A nanobody against SPRY domain-containing protein 7

The starting design is a nanobody that lies across several strands and neighbouring loops of SPRY domain-containing protein 7, using all three CDRs and part of its framework.

Target: MGEKYGDRNDVVIVKSGKRICGTGSALSNAPIAQDKAYFEIKLQSTGVWGVGLATKLCDMSTVPLGNNKDSWVIRHDGVLYHNNEEKGKLPEVPQEGDILGLTYDHVELNFFLNGKPLNNPLMGIKGTVFPVFYGQ

Starting nanobody: QVQLVESGGGLVQAGGSLRLSCTASGRTSDIIIMAWFRQAPGKEREFLATVIFINDRTYYMDSVKGRFTISRDKGKNTVYLQMDSLKPEDTAVYYCTAKQGFLGSKLYWGQGTQVTVSS

Folding the sequences together gives this model.
Amino acid sequence: MGEKYGDRNDVVIVKSGKRICGTGSALSNAPIAQDKAYFEIKLQSTGVWGVGLATKLCDMSTVPLGNNKDSWVIRHDGVLYHNNEEKGKLPEVPQEGDILGLTYDHVELNFFLNGKPLNNPLMGIKGTVFPVFYGQ
Amino acid sequence: QVQLVESGGGLVQAGGSLRLSCTASGRTSDIIIMAWFRQAPGKEREFLATVIFINDRTYYMDSVKGRFTISRDKGKNTVYLQMDSLKPEDTAVYYCTAKQGFLGSKLYWGQGTQVTVSS
Repeated sequence: MGEKYGDRNDVVIVKSGKRICGTGSALSNAPIAQDKAYFEIKLQSTGVWGVGLATKLCDMSTVPLGNNKDSWVIRHDGVLYHNNEEKGKLPEVPQEGDILGLTYDHVELNFFLNGKPLNNPLMGIKGTVFPVFYGQ
Repeated sequence: QVQLVESGGGLVQAGGSLRLSCTASGRTSDIIIMAWFRQAPGKEREFLATVIFINDRTYYMDSVKGRFTISRDKGKNTVYLQMDSLKPEDTAVYYCTAKQGFLGSKLYWGQGTQVTVSS
């Protein structure tokens, strides 16, 4: 489930600190409608997971996400996916205990590990999108 | 498209304090974070601290947490690094960085400011 911090000045801020536990997938109940959004996930597991953005049309019953045209995710191995295609790889692989931060400004989905900018964005995201995550 | 100017470096004795400043100018409206890195002689550049502009969320590397504080003056596009309880191993060139999201994926870097901590 996604949560928001304030949205003043056309900025959408998604609440930080969400833990990834258990199995399944979840789509946030609030779209990213403002100019810029930030959200973060604290990684509690060394298992299989992914986090990113998806449209309402995304098939949430089939993981791993990033497997279809309606999802854009980073997966546990640091690889970026959309439409079942590898779109890039972070220079550092996220680890248990890390905080993975994401910003979206309707041009770039950017990634941060414990605040460190990784400078390897996902591009080409289209439509009304929602924060999404999955775990196994 | 963004210029960064650091100031506040210098020589200080171990246990002392310094406050670094970094002011951004140019096309600053799309900056999403500003951060501090440092590079000691013969070592690779290391990340220290960041502030996320969207919600003022801050992060610190463990080696400086509790001693260094990053803060921001929204009205001046300026971030600060307050450095307390300085140690000789903090001697390095300190760099300010900014990530601009809208127009590209580059980190912008300042010229750096030298901090020297003597024992």

Numbering is sequential along each chain, with no antibody scheme. All structures and binding changes here come from computation, not from experiment.

CDR2 covers target Y38 and reaches E40, CDR1 meets target K36, N110 and F112, and CDR3 forms hydrogen bonds with target D105, E108 and N119. Framework residues F37 and F47 rest against target P117. Each step mutates the template, meaning the best nanobody so far.

1. Q: Binder I33 rests on target F112 and P117. Binder S105 meets target P121 and makes backbone hydrogen bonds to E108 and N119, while binder K106 grazes that asparagine. What do I33V, S105K and K106E do? A: Predicted affinity rises, and all three enter the template. V33 keeps only target F112, and K105 and E106 make little contact, but binder A35, F37 and I52 gain packing. That closer fit may explain the gain, which cannot be assigned to one mutation.

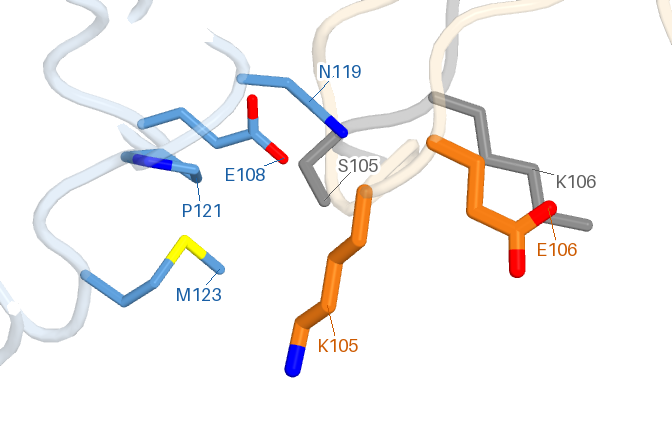
S105K and K106E near target E108, N119 and P121, with old side chains gray, new ones orange and target residues blue. Dashes in these pictures mark polar contacts in a single prediction; some don't hold up in repeat predictions, and the text doesn't count them.

2. Q: Binder Y59 hydrogen-bonds to target Y38 and E40 and lies against I99, N114 and G115. What happens when Y59F removes its hydroxyl? A: The mutation is expected to enhance affinity and is kept. The ring retains its packing without the hydrogen bonds, and binder L103 gains a backbone bond to target E108. The hydroxyl's bonds may not have repaid the cost of taking it out of water.

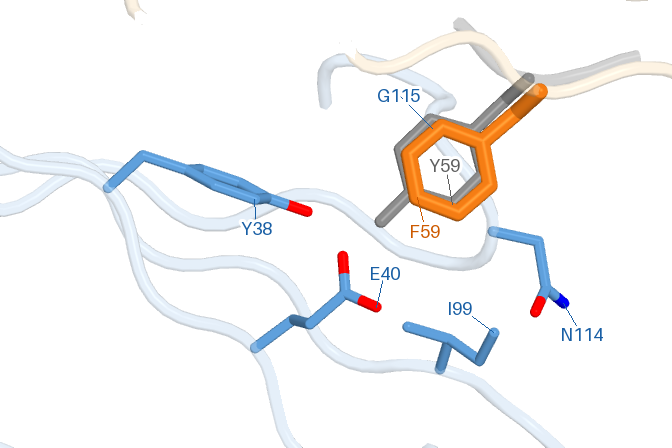
Y59F beside target Y38, E40 and I99.

3. Q: Binder F59 sits on target I99, N114 and G115, while binder K99 forms a salt bridge with target E108 and a hydrogen bond with N119. How do F59Y and K99P fare? A: Predicted affinity falls sharply, so the template stands. Tyrosine regains its hydrogen bonds, but proline finds no lasting contact. Beyond undoing step 2, the pair probably suffers from losing lysine's polar contacts and constraining the base of CDR3.

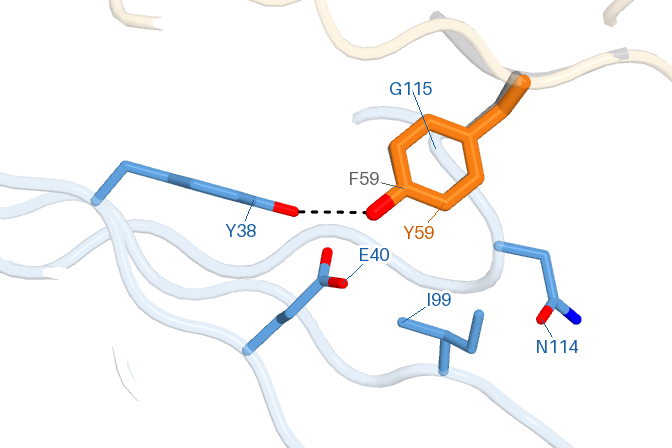
F59Y beside target Y38, E40 and I99.

4. Q: Binder I54 nestles among target K36, A37, Y38 and T103. Binder F102 and L103 touch target V107, and their backbones bond to D105 and E108. What follows from I54K, F102W and L103D? A: The set is predicted to be very damaging and is dropped. No reliable bound arrangement emerges. Putting charges at two hydrophobic contacts is a plausible cause, though the larger ring may also matter.

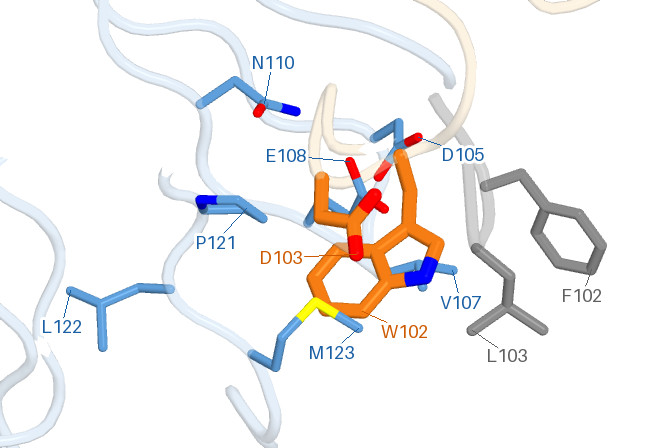
F102W and L103D, overlaid on the template's pose, near target D105, V107 and E108.

5. Q: Binder T50 hydrogen-bonds to the backbone of target G115, binder R57 meets target Y38 and E40, and binder L103 touches target V107 and E108. What about T50F, R57S and L103S? A: They are expected to reduce affinity greatly, and none is kept. The nanobody cannot be placed with confidence. Phenylalanine may crowd the target loop, while the serines probably give up a salt bridge and packing.

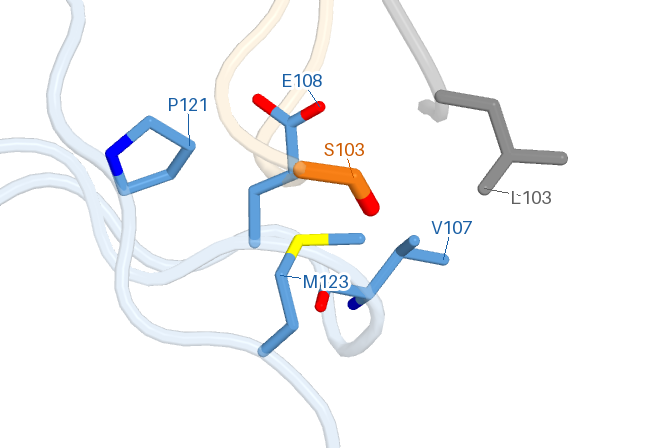
L103S, overlaid on the template's pose, near target V107, E108 and P121.

6. Q: Binder V33 touches target F112, binder G101 skims target D105 and E108, and the backbone of binder K105 bonds to target N119. What do V33L, G101M and K105S bring? A: Predicted affinity falls steeply, leaving the template unchanged. L33 still meets target F112 and M101 reaches target K36 and D105, but S105 lacks the backbone bond and the nanobody shifts. The added bulk may be displacing it.

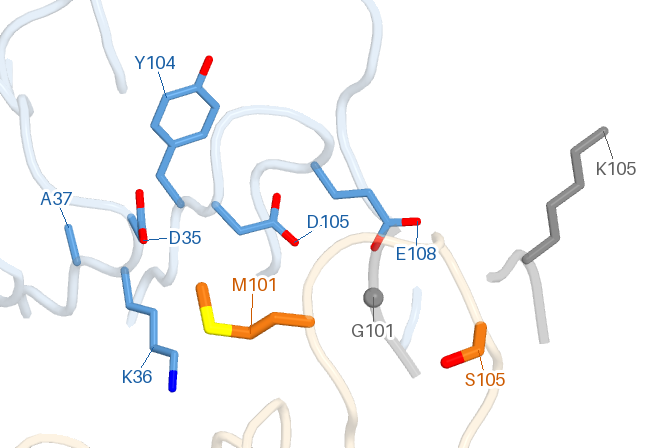
G101M and K105S with target D35, K36, D105 and E108.

7. Q: Binder V33 leans on target F112. Does restoring isoleucine with V33I matter? A: It is predicted to be tolerated, with no clear gain, so valine stays. I33 adds contact with target P117, while binder I52 and L103 lose some packing, and these effects may cancel. This suggests that I33V was not the main source of the gain in step 1.

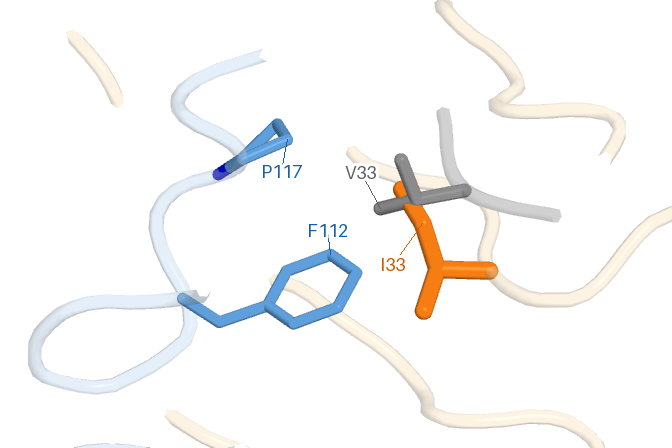
V33I beside target F112 and P117.

8. Q: Binder G101 scarcely reaches target D105 and E108, while binder F102 lies on target V107 and bonds through its backbone to D105. What do G101R and F102G do? A: The pair is predicted to be advantageous and joins the template. R101 forms a salt bridge with target D35, bonds to the backbones of D35 and D105, and lies along D105 and V107. G102 makes little contact, and binder I32 trades target N110 for K36, T103 and D105. Arginine likely suits this acidic patch well enough to offset the nearby positive charge of target K36.

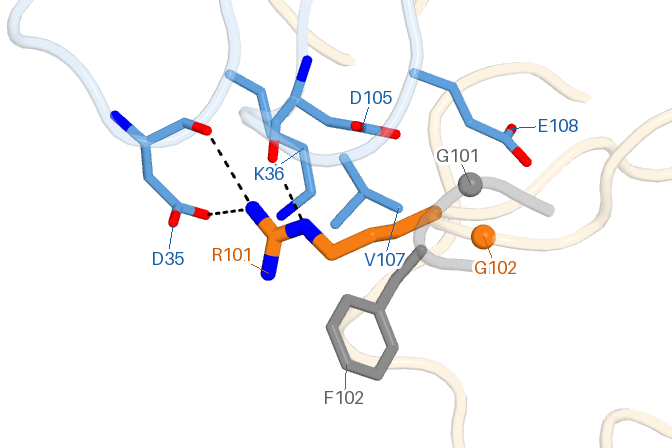
G101R and F102G with target D35, K36, D105 and V107.

9. Q: Binder R101 spans target D35, D105 and V107, close to K36. What is the effect of removing its charge with R101Q? A: Predicted affinity falls, and arginine stays. Glutamine hydrogen-bonds to target T103, D105, N110 and the E108 backbone, but loses D35. Arginine's charge and reach appear to be worth more than this neutral network.

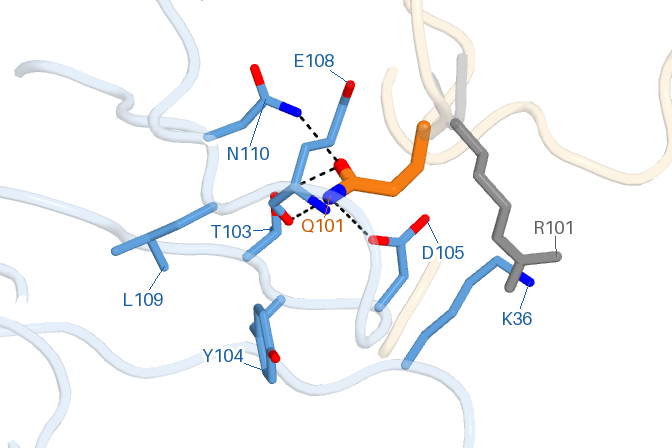
R101Q among target T103, D105, E108 and N110.

10. Q: Binder K105 now lies along target N119 and N120. How does K105L compare? A: It is expected to reduce affinity and is set aside. Leucine contacts target P121 instead. A flexible side chain with a polar tip probably suits the two asparagines better than a branched hydrocarbon does.

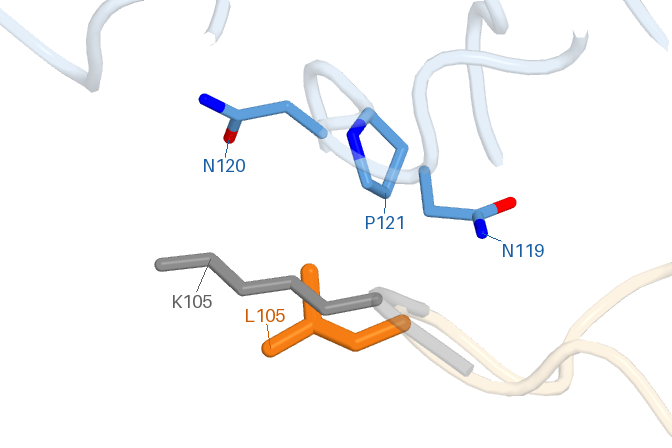
K105L near target N119, N120 and P121.

11. Q: Binder R57 rests on target Y38 and forms a salt bridge with E40. What does R57S do alone? A: Predicted affinity falls a long way, so arginine remains. Serine holds neither partner, and the nanobody moves. R57 seems to anchor CDR2, and its loss could account for much of the result in step 5.

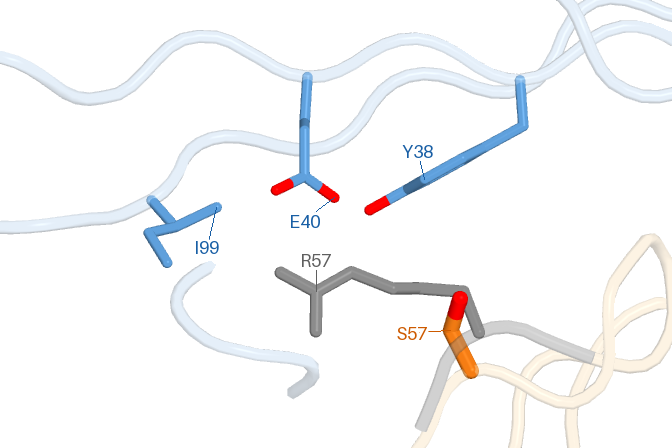
R57S beside target Y38, E40 and I99.

12. Q: Binder I54 fits against target K36, A37, Y38 and T103. What if I54Y puts a ring there? A: This is predicted to be highly damaging and is not adopted. With no dependable model of the complex, the new contacts are unknown. The site may be too tight for a long, rigid ring, and it may have suited the charged lysine of step 4 no better.

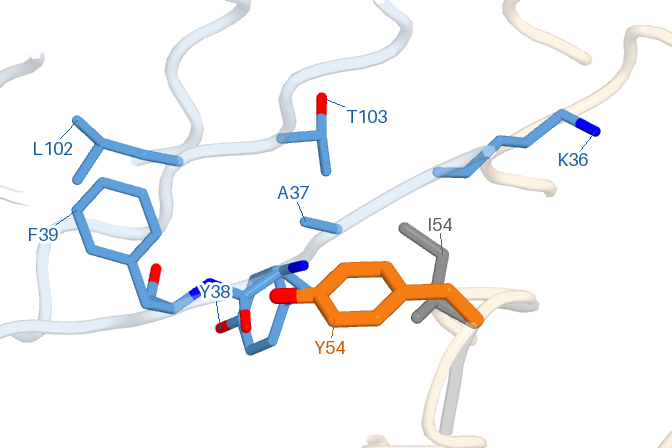
I54Y, overlaid on the template's pose, among target K36, A37, Y38 and T103.

13. Q: Binder G102 only brushes target D105, V107 and E108, while binder L107 covers target P117 and N119. How do G102K and L107T fare? A: They are expected to reduce affinity strongly, and the template holds. K102 touches target V107 and makes a backbone bond to D105. T107 bonds to target N119 but leaves P117, and binder K99 loses its own bond to that asparagine. The lost packing and exchanged bond may outweigh the additions.

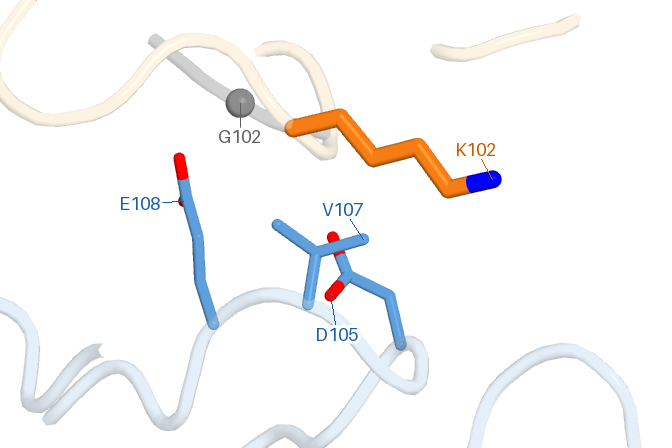
G102K near target D105, V107 and E108.

14. Q: Binder R57 engages target Y38 and E40, and the backbone of binder G104 bonds to target E108. What comes of R57H and G104I? A: Predicted affinity falls markedly, and neither is retained. Histidine keeps target Y38 without the salt bridge, while isoleucine loses the backbone bond and merely grazes target N119. Both losses may contribute, as histidine is shorter than arginine and mostly neutral, and isoleucine restricts the backbone.

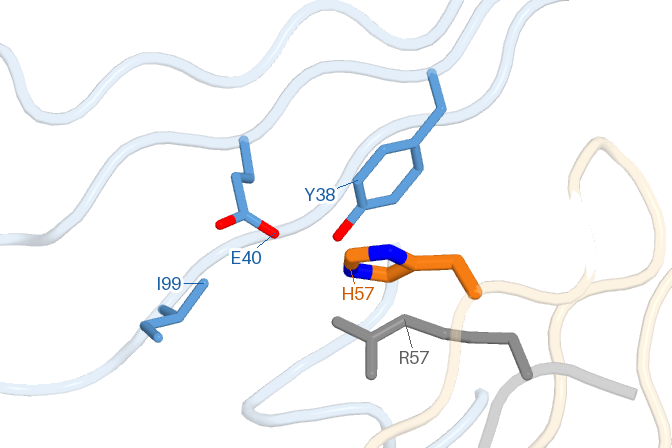
R57H beside target Y38, E40 and I99.

15. Q: Binder G104 contacts target E108 through a backbone hydrogen bond. What does G104D do? A: It is predicted to be damaging, so glycine stays. Aspartate loses the bond and hardly meets target E108. Charge repulsion is possible, but the bond also disappears with neutral isoleucine in step 14, suggesting that the loop needs glycine's small size or flexibility.

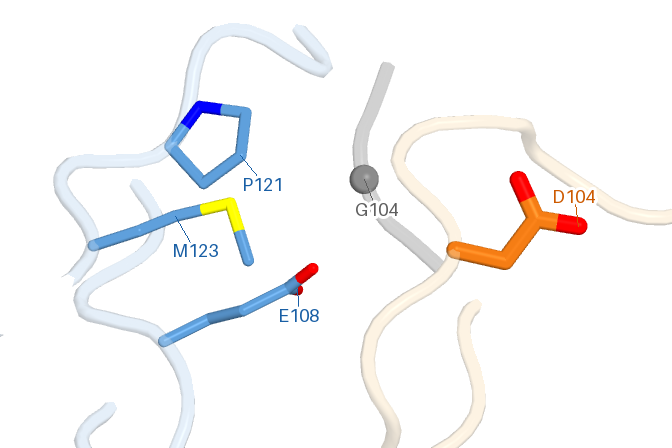
G104D near target E108, P121 and M123.

16. Q: Binder T50 touches target G115, binder I54 occupies the site by target A37 and Y38, and binder F59 covers target I99, N114 and G115. What about T50I, I54V and F59I? A: A large fall in predicted affinity rules them out. No trustworthy placement is found, so contacts cannot explain the result. All three replacements are hydrophobic, which hints that shape matters here too.

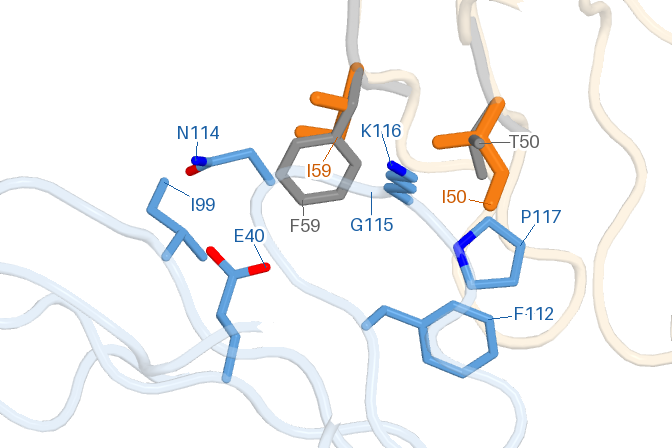
F59I and T50I, overlaid on the template's pose, near target I99, N114 and G115.

17. Q: Binder F59 lies on target I99, N114 and G115, binder R101 grips target D35 and D105, and binder E106 just reaches target N119. What happens with F59Y, R101G and E106K? A: These reversions are expected to reduce affinity severely and are discarded. Y59 again bonds to target Y38 and E40, G101 loses arginine's network, and K106 remains peripheral. Steps 2 and 9 point to positions 59 and 101 as the likely causes.

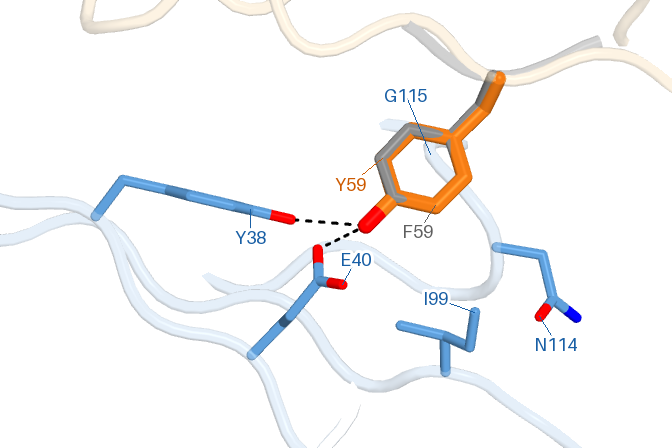
F59Y with target Y38, E40, N114 and G115.

18. Q: Binder S29 makes a backbone bond to target K36, which binder I31 lightly touches, and binder F59 rests on target I99, N114 and G115. What do S29Y, I31Y and F59S yield? A: The combination is predicted to be very damaging, and the template is unchanged. Y29 keeps the backbone bond and adds target D35, Y31 has no stable partner, and S59 barely reaches the target. Losing the ring's packing is a likely cause, though it is not tested alone.

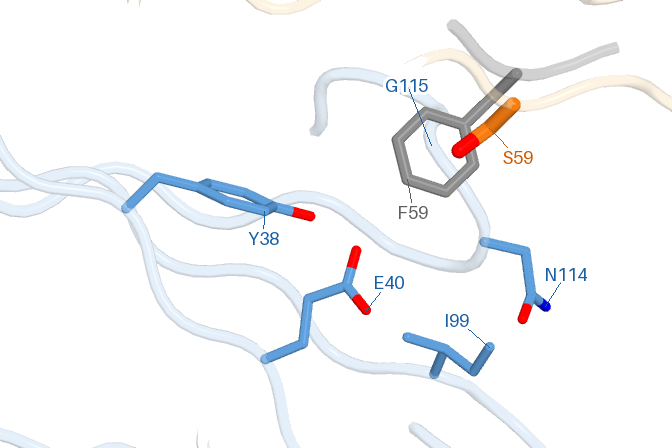
F59S with target I99, N114 and G115.

The best design is the template from step 8, carrying I33V, Y59F, G101R, F102G, S105K and K106E. Its predicted affinity is far above that of the starting nanobody, and its interface is modelled with confidence.

Final nanobody: QVQLVESGGGLVQAGGSLRLSCTASGRTSDIIVMAWFRQAPGKEREFLATVIFINDRTFYMDSVKGRFTISRDKGKNTVYLQMDSLKPEDTAVYYCTAKQRGLGKELYWGQGTQVTVSS

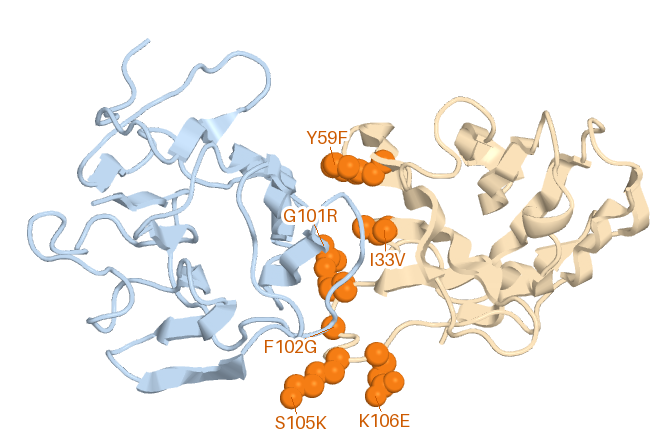
The final complex, with the target pale blue, the binder pale orange and side chains that differ from the start as orange spheres.

The predictions favor a binder with closely fitted hydrophobic contacts and two arginines facing acidic target residues. In CDR2, they favor isoleucine at 54 against target K36, A37, Y38 and T103, arginine at 57 for target E40, and phenylalanine over tyrosine at 59 against target I99, N114 and G115. In CDR1, either valine or isoleucine at 33 serves target F112.

In CDR3, they favor arginine at 101 for target D35 and D105, glycine at 104 for the backbone bond to target E108, and lysine over leucine at 105 beside target N119 and N120. Binder T50, K99 and L107 also seem worth keeping, although that evidence comes only from combined mutations.

The predictions disfavor shortening either arginine, placing a bulky ring at binder position 54 or adding a side chain at 104. They also caution against choosing residues just for their hydrogen bonds: binder Y59 and Q101 both form them, yet each gives lower predicted affinity than the residue in the final design.